# Designing a minibinder against hydroxyisourate hydrolase

The target, hydroxyisourate hydrolase from Catenulispora pinistramenti: MTGQEYGHNDQESVRPGHRYPYRRQGDAIHKDPDSHGKMAISVHICDGAMCTPAADLGVRLRRRIENCPDESYEGRTDSNGFLRFVVEPASWSRLYQIEADLAAYYVIAGVIPSLTAASVELSVMGSSEPLHLSLLISPSSFIVYTANLVPRPD

The starting binder, 68 residues long: MRYELLYEIIATAVDADGTETAREIGEREFDLDAPRSEIEAWLRERIAAWIRSSGAPFRLFPLPPVLR

In silico complex, binder last:
């Protein structure tokens, strides 16, 4: 018996900019005590073409909250490819967009990328804190992934 | 009790037909005593299978850890 119930790719889900609700879950033991009641969003980026951390890469995080002005946060990854944003928590699901500046990053290596930015809208944002995003980039492709592990009653 | 892994994978590649993006949102149950390395390996293989099946010019890479 496979454990895959709804990991199926949803190709006809042409997004109208809206996600179905996530499963609600109980507390994860991964709370970040340094957030002081704010939400931490951490990003870890590796360069899959060079097999190195993607250091000094510019990243923008945008957040859309209904009936509020859009929020924008910017930063650069450190020598290990990490970047952390601390933002005000939300009481309900909202849309996050992350954009990494591949053009500026690859020009230092003398590479002209086919993608000038790794830009993606995230759908899994409303149900967990803290949030950790992993990116694997190359001049012509990228993968973004996130996962949370939560205990469930049997 | 069991663990539930909630995950999202989004992949974009440029090829001769332009830019393609695909997305998977899913859940997977694990036993409470499943080692974290098993859960991480499952997710890594899921991502790798995506790369292989895409037909786009992805390269297989070391994947950053996702469970911290």

The site centred on an exposed target strand. The binder's first strand paired with it through backbone hydrogen bonds from target S140 to R152. The binder's helix covered target I143, Y145 and L149, and its C-terminal loop reached target C46, C51 and L136. All structures and binding outcomes here were computed, not measured.

Each round mutated the best binder so far, called the parent sequence.

## Round 1: A11->R and G26->Y

With A11->R and G26->Y, predicted affinity fell sharply. Binder A11, in the first strand, had grazed target F142 and I143, while G26, in the second, had no lasting contact. The variant could not be placed reliably. Crowding by either larger side chain was possible.

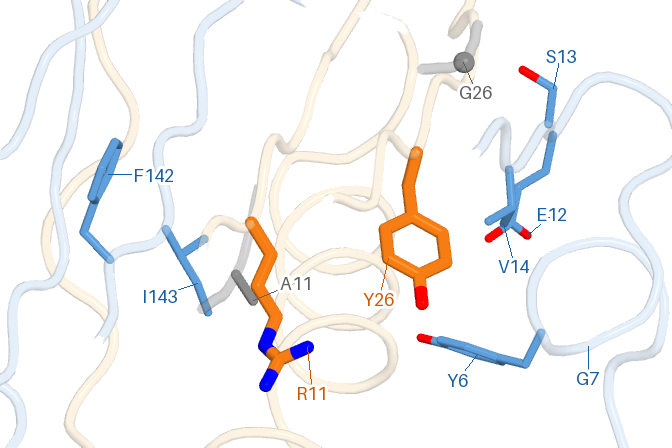
Binder A11->R and G26->Y near target Y6, F142 and I143, with old side chains gray, new ones orange and target residues blue. Each close-up shows one of several predicted models, with close polar atoms joined by dashes; the discussion ignores those that don't recur across predictions.

## Round 2: P62->Y

The loop mutation P62->Y left predicted binding essentially unchanged. Proline had rested on target C51, and tyrosine also reached target C46 and T52 as the binder shifted. Wider coverage brought no evident gain, and the parent sequence stayed.

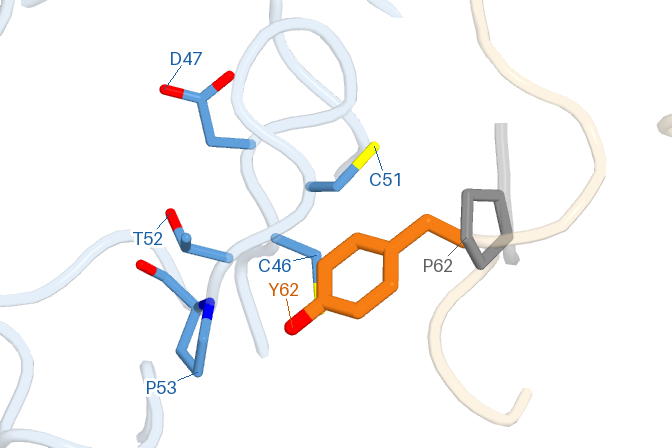
Binder P62->Y beside target C46, C51 and T52.

## Round 3: E27->F and W42->N

The modelled interaction got weaker with E27->F in the second strand and W42->N in the helix. Neither new residue touched the target steadily, but binder I10 and R23 lost target V120 and E121, respectively. Removing a large aromatic may have disturbed the binder's own packing, though neither mutation was tested alone.

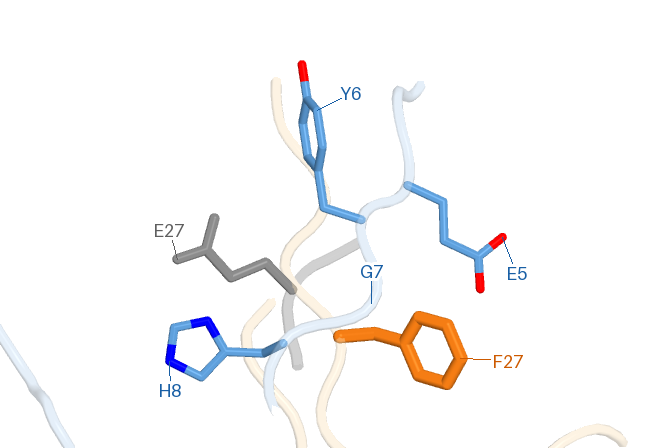
Binder E27->F near target Y6, with the old binder overlaid on the new pose.

## Round 4: L6->M

After L6->M, computed binding held about level. Both residues hydrogen-bonded to target N148 through the backbone, which probably explained the tolerance for a different side chain.

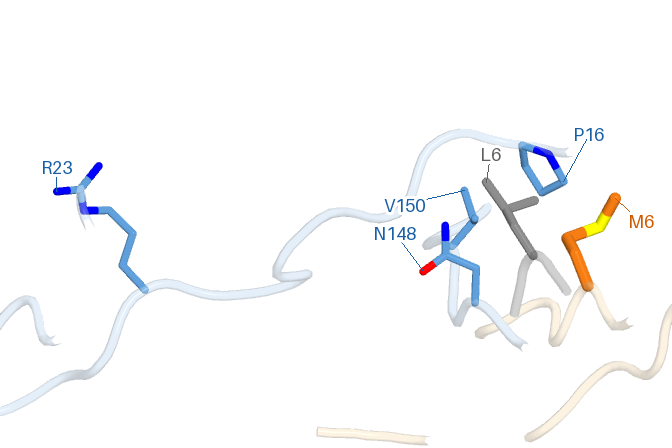
Binder L6->M near target N148 and V150.

## Round 5: L6->W, I10->V and R68->W

Together, L6->W, I10->V and R68->W made little difference to predicted affinity. Binder positions 6 and 10 kept their strand pairing. The shorter V10 lost target V120 and L122, while the terminal W68 settled against target H30, so gains and losses may have cancelled.

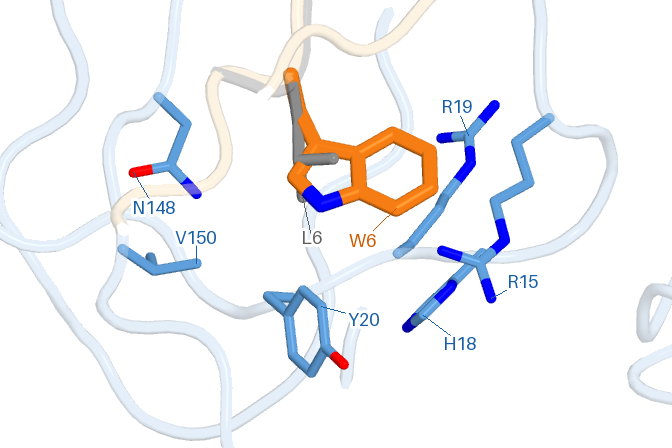
Binder L6->W near target H18, Y20 and N148, with the old binder overlaid on the new pose.

## Round 6: Y3->R, T12->V and F61->E

Predicted binding was greatly reduced by Y3->R, T12->V and F61->E, and no dependable complex emerged. Binder Y3 had lain against target L149 and P151, T12 against target F142, and F61 against target G48 and L136. Replacing aromatics with charges at nonpolar surfaces was a plausible cause.

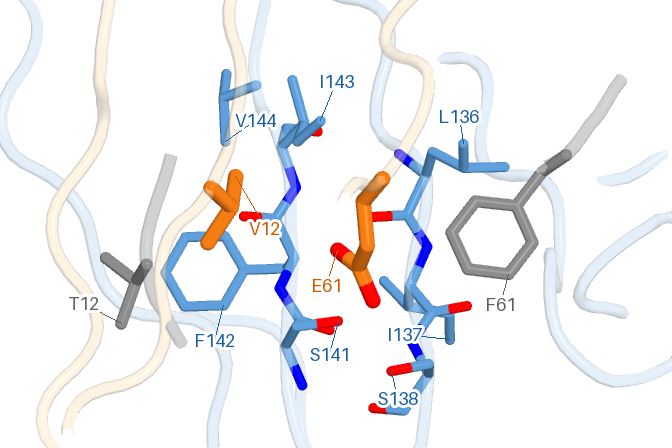
Binder F61->E and T12->V near target L136 and F142, with the variant overlaid on the earlier pose.

## Round 7: L5->A

Trimming the first strand with L5->A left the modelled interaction about as strong. Leucine's packing on target A147 and L149 was largely lost, but binder L43 met target A147 in the adjusted pose, perhaps compensating.

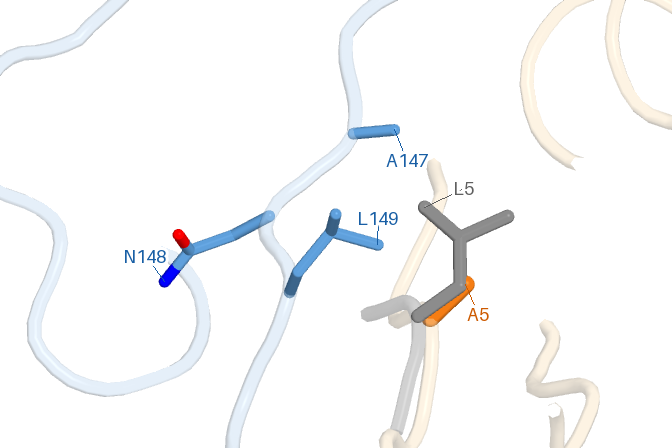
Binder L5->A beside target A147 and L149.

## Round 8: T12->D, R23->K and V66->I

Computed binding went down with T12->D, R23->K and V66->I. Binder D12 still met target F142, now putting a charge beside the ring, and K23 lacked arginine's hydrogen bond to the target E121 backbone. I66 kept target Y145 but lost T146 and A147, and the neighbouring prolines lost their backbone hydrogen bonds to the target. Any of these could have contributed.

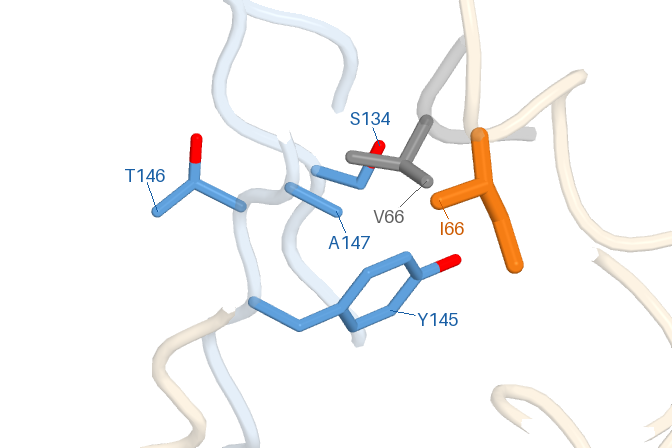
Binder V66->I near target S134, Y145, T146 and A147.

## Round 9: V14->L, P57->R and V66->I

The combination V14->L, P57->R and V66->I gave lower predicted affinity. Binder L14 held target S114 and S140 but lost L115, R57 found no steady partner, and I66 again packed only on target Y145. Larger aliphatic side chains had covered less of the site, suggesting a poorer fit.

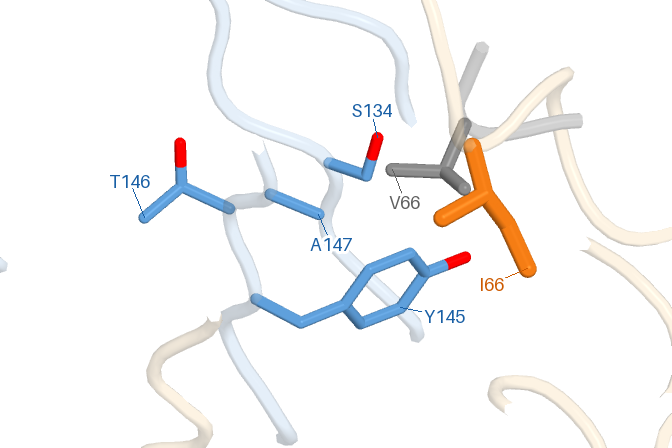
Binder V66->I beside target Y145, T146 and A147.

## Round 10: L6->F and E27->T

Predicted affinity scarcely moved with L6->F and E27->T. Binder F6 kept the backbone bond to target N148 and added packing on target H18, Y20 and V150, while T27 made no lasting contact. Position 6 again appeared permissive.

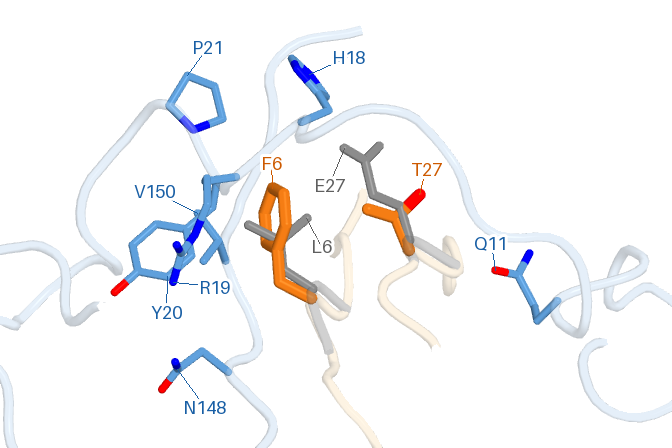
Binder L6->F and E27->T near target H18, Y20 and V150, with the old binder overlaid on the new pose.

## Round 11: A22->R and V66->Y

With A22->R and V66->Y, the modelled interaction got stronger, and this variant became the parent sequence. Binder R22, in the second strand, only brushed target S119 and F142. Y66 gave up valine's packing on target Y145, T146 and A147 for a glancing contact with target H132.

These contacts hardly explained the gain. It may have come from the binder resettling, which brought its I9 and L43 onto target Y145 and its R2 against target R152.

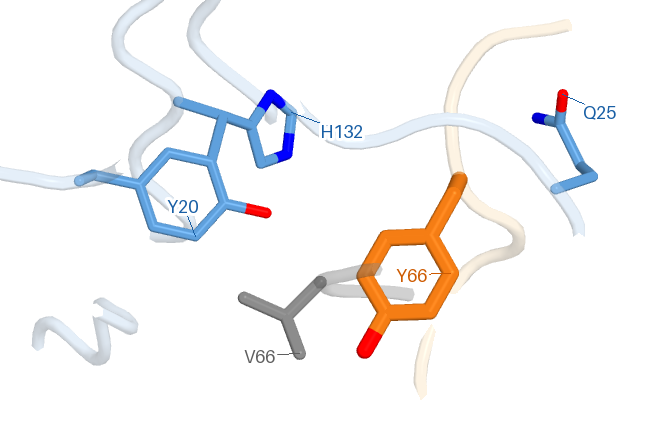
Binder V66->Y near target Y20, Q25 and H132, with the old binder overlaid on the new pose.

## Round 12: A13->S and E20->R

Predicted affinity fell after A13->S and E20->R. Binder position 13 still skimmed target S140 and S141, and position 20 still had no steady partner. The helix rearranged its contacts with target I143 and Y145, but no clear cause stood out.

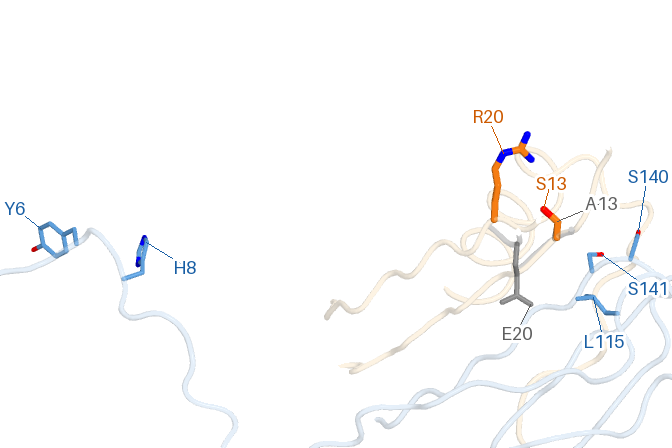
Binder A13->S and E20->R near target S140 and S141.

## Round 13: T12->V

On its own, T12->V left predicted binding about the same. Valine, close to threonine in shape, preserved both the backbone bond and the packing with target F142. The hydroxyl seemed dispensable, making the other mutations likelier culprits in round 6.

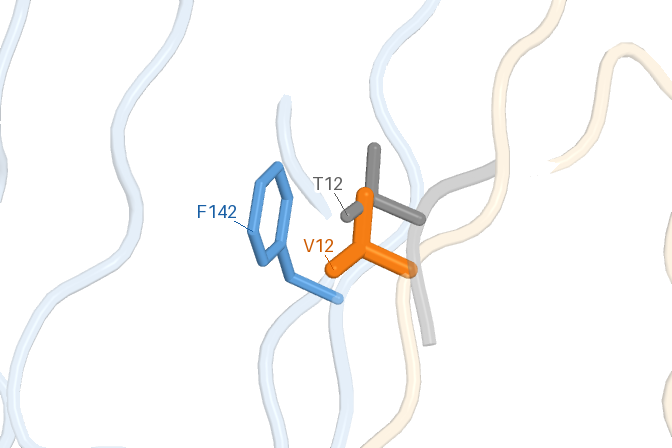
Binder T12->V against target F142.

## Round 14: E4->L

E4->L made the modelled interaction weaker. Leucine kept the backbone bond to target V150 and the packing on target R152, but contacts changed elsewhere, with binder R2 losing target R152 and W50 losing target I143. Lost charge attraction was possible, although this parent sequence showed no salt bridge from E4.

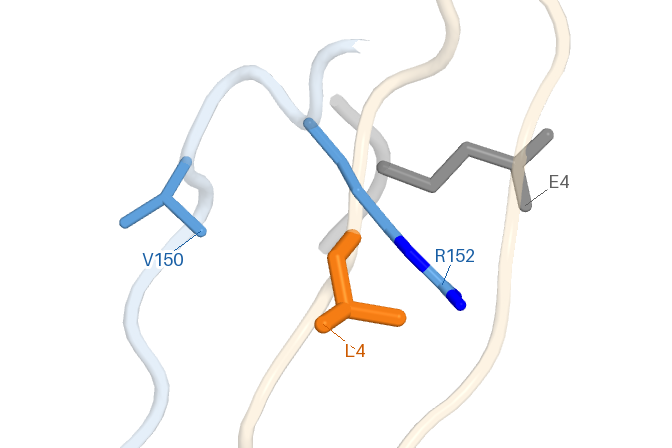
Binder E4->L beside target V150 and R152.

## Round 15: E4->L, A56->L and F61->Q

Computed binding went up when E4->L was joined by A56->L and F61->Q, and all were carried forward. Binder L4 kept glutamate's contacts. In the loop, L56 packed on target I143, whereas alanine had only grazed target S141, and Q61 surrendered phenylalanine's contacts with target C46, C51 and L136. Binder I9 also moved onto target I143.

Since E4->L alone had been unfavorable, the gain probably depended on the loop mutations, perhaps through better hydrophobic cover of target I143.

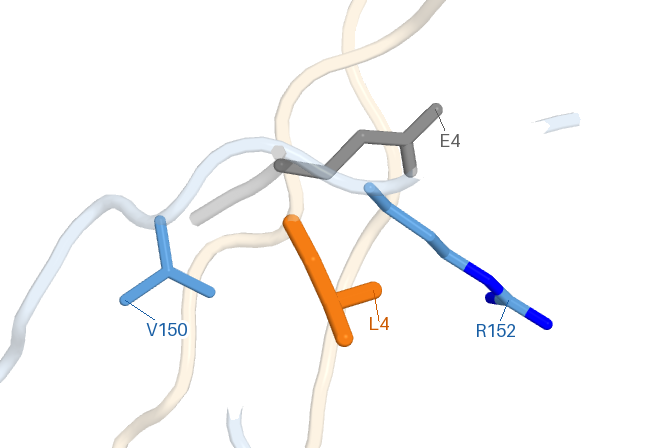
Binder E4->L near target V150 and R152, with the old binder overlaid on the new pose.

## Round 16: T12->L and I47->L

Predicted affinity was far lower with T12->L and I47->L. Binder L12 still touched target L115 and F142, and L47, in the helix, still touched target Y145. However, binder E8, I9 and I10 lost packing on target L122, I143 and V120, respectively. Leucine may have suited the strand less than the beta-branched threonine or valine, though the helix mutation could also have been responsible.

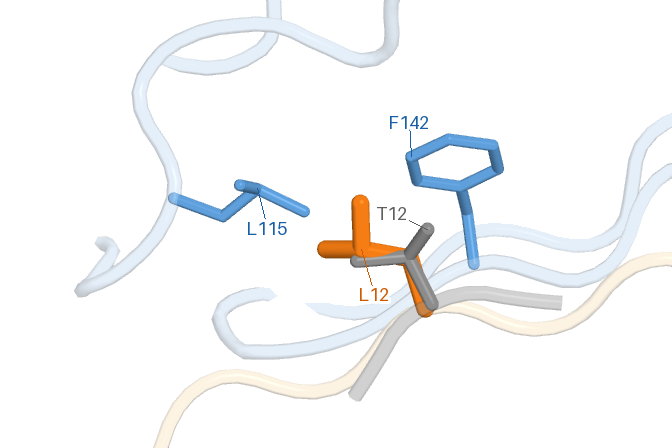
Binder T12->L against target L115 and F142.

## Round 17: R28->I

R28->I, in the second strand, reduced predicted binding. Neither side chain held a contact with the target, yet the binder moved and its T12 lost target L115. The effect was presumably indirect.

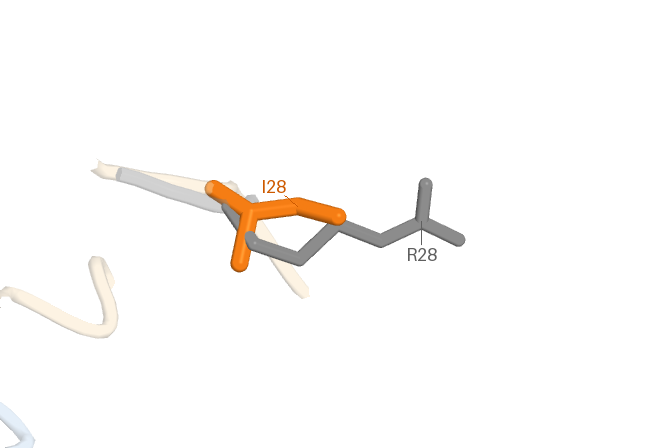
Binder R28->I, with the old binder overlaid on the new pose and no target residue close enough to draw.

## Round 18: P62->Y

Predicted affinity rose with P62->Y, and the mutation was kept. In this parent sequence, proline no longer touched the target steadily. Tyrosine restored packing on target C51, and binder L63 gained target L136, although R59 lost target G48 and A49. In round 2, proline had already covered target C51, which may explain why the same mutation had been neutral then.

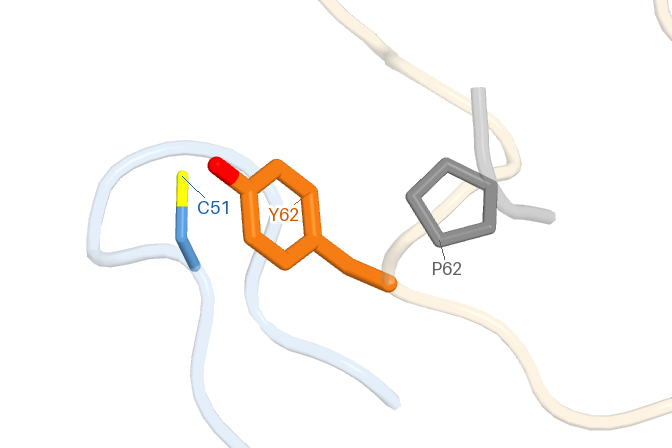
Binder P62->Y against target C51, with the old binder overlaid on the new pose.

## The best design

The best design carried E4->L, A22->R, A56->L, F61->Q, P62->Y and V66->Y. Its predicted binding was greatly improved over the start, and its interface was modelled with confidence.

Its sequence: MRYLLLYEIIATAVDADGTETRREIGEREFDLDAPRSEIEAWLRERIAAWIRSSGLPFRLQYLPPYLR

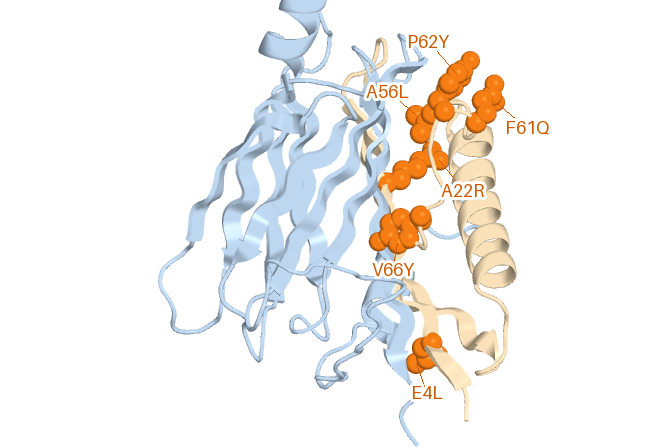
The whole final complex, with the target pale blue, the binder pale orange and side chains that differ from the start as orange spheres.

## What the target wants from a binder

The predictions favored a binder strand paired with target S140 to R152 and lined with mostly nonpolar side chains. Binder Y3 covered target L149 and P151, I10 covered target V120 and L122, and V14 covered target S114 and L115. Position 12, against target F142, accepted threonine or valine, while position 6 tolerated varied hydrophobic residues.

Around this strand, the best model placed hydrophobic binder residues I9, A11, W50, L56 and F58 on target I143, and I47 and L63 on target Y145. Binder Y62 covered target C51, and Y66 had by then settled against target H132 and Y145 to A147, adding hydrogen bonds. Salt bridges joined binder R23 to target E12 and binder E29 to target R152.

The predictions disfavored variants with charges at binder positions 3, 11, 12 or 61, leucine at 12 or 14, or isoleucine at 66, though all were tested alongside other mutations. They also argued against E4->L alone, and against assuming that residues away from the interface, such as binder R28, could be changed freely.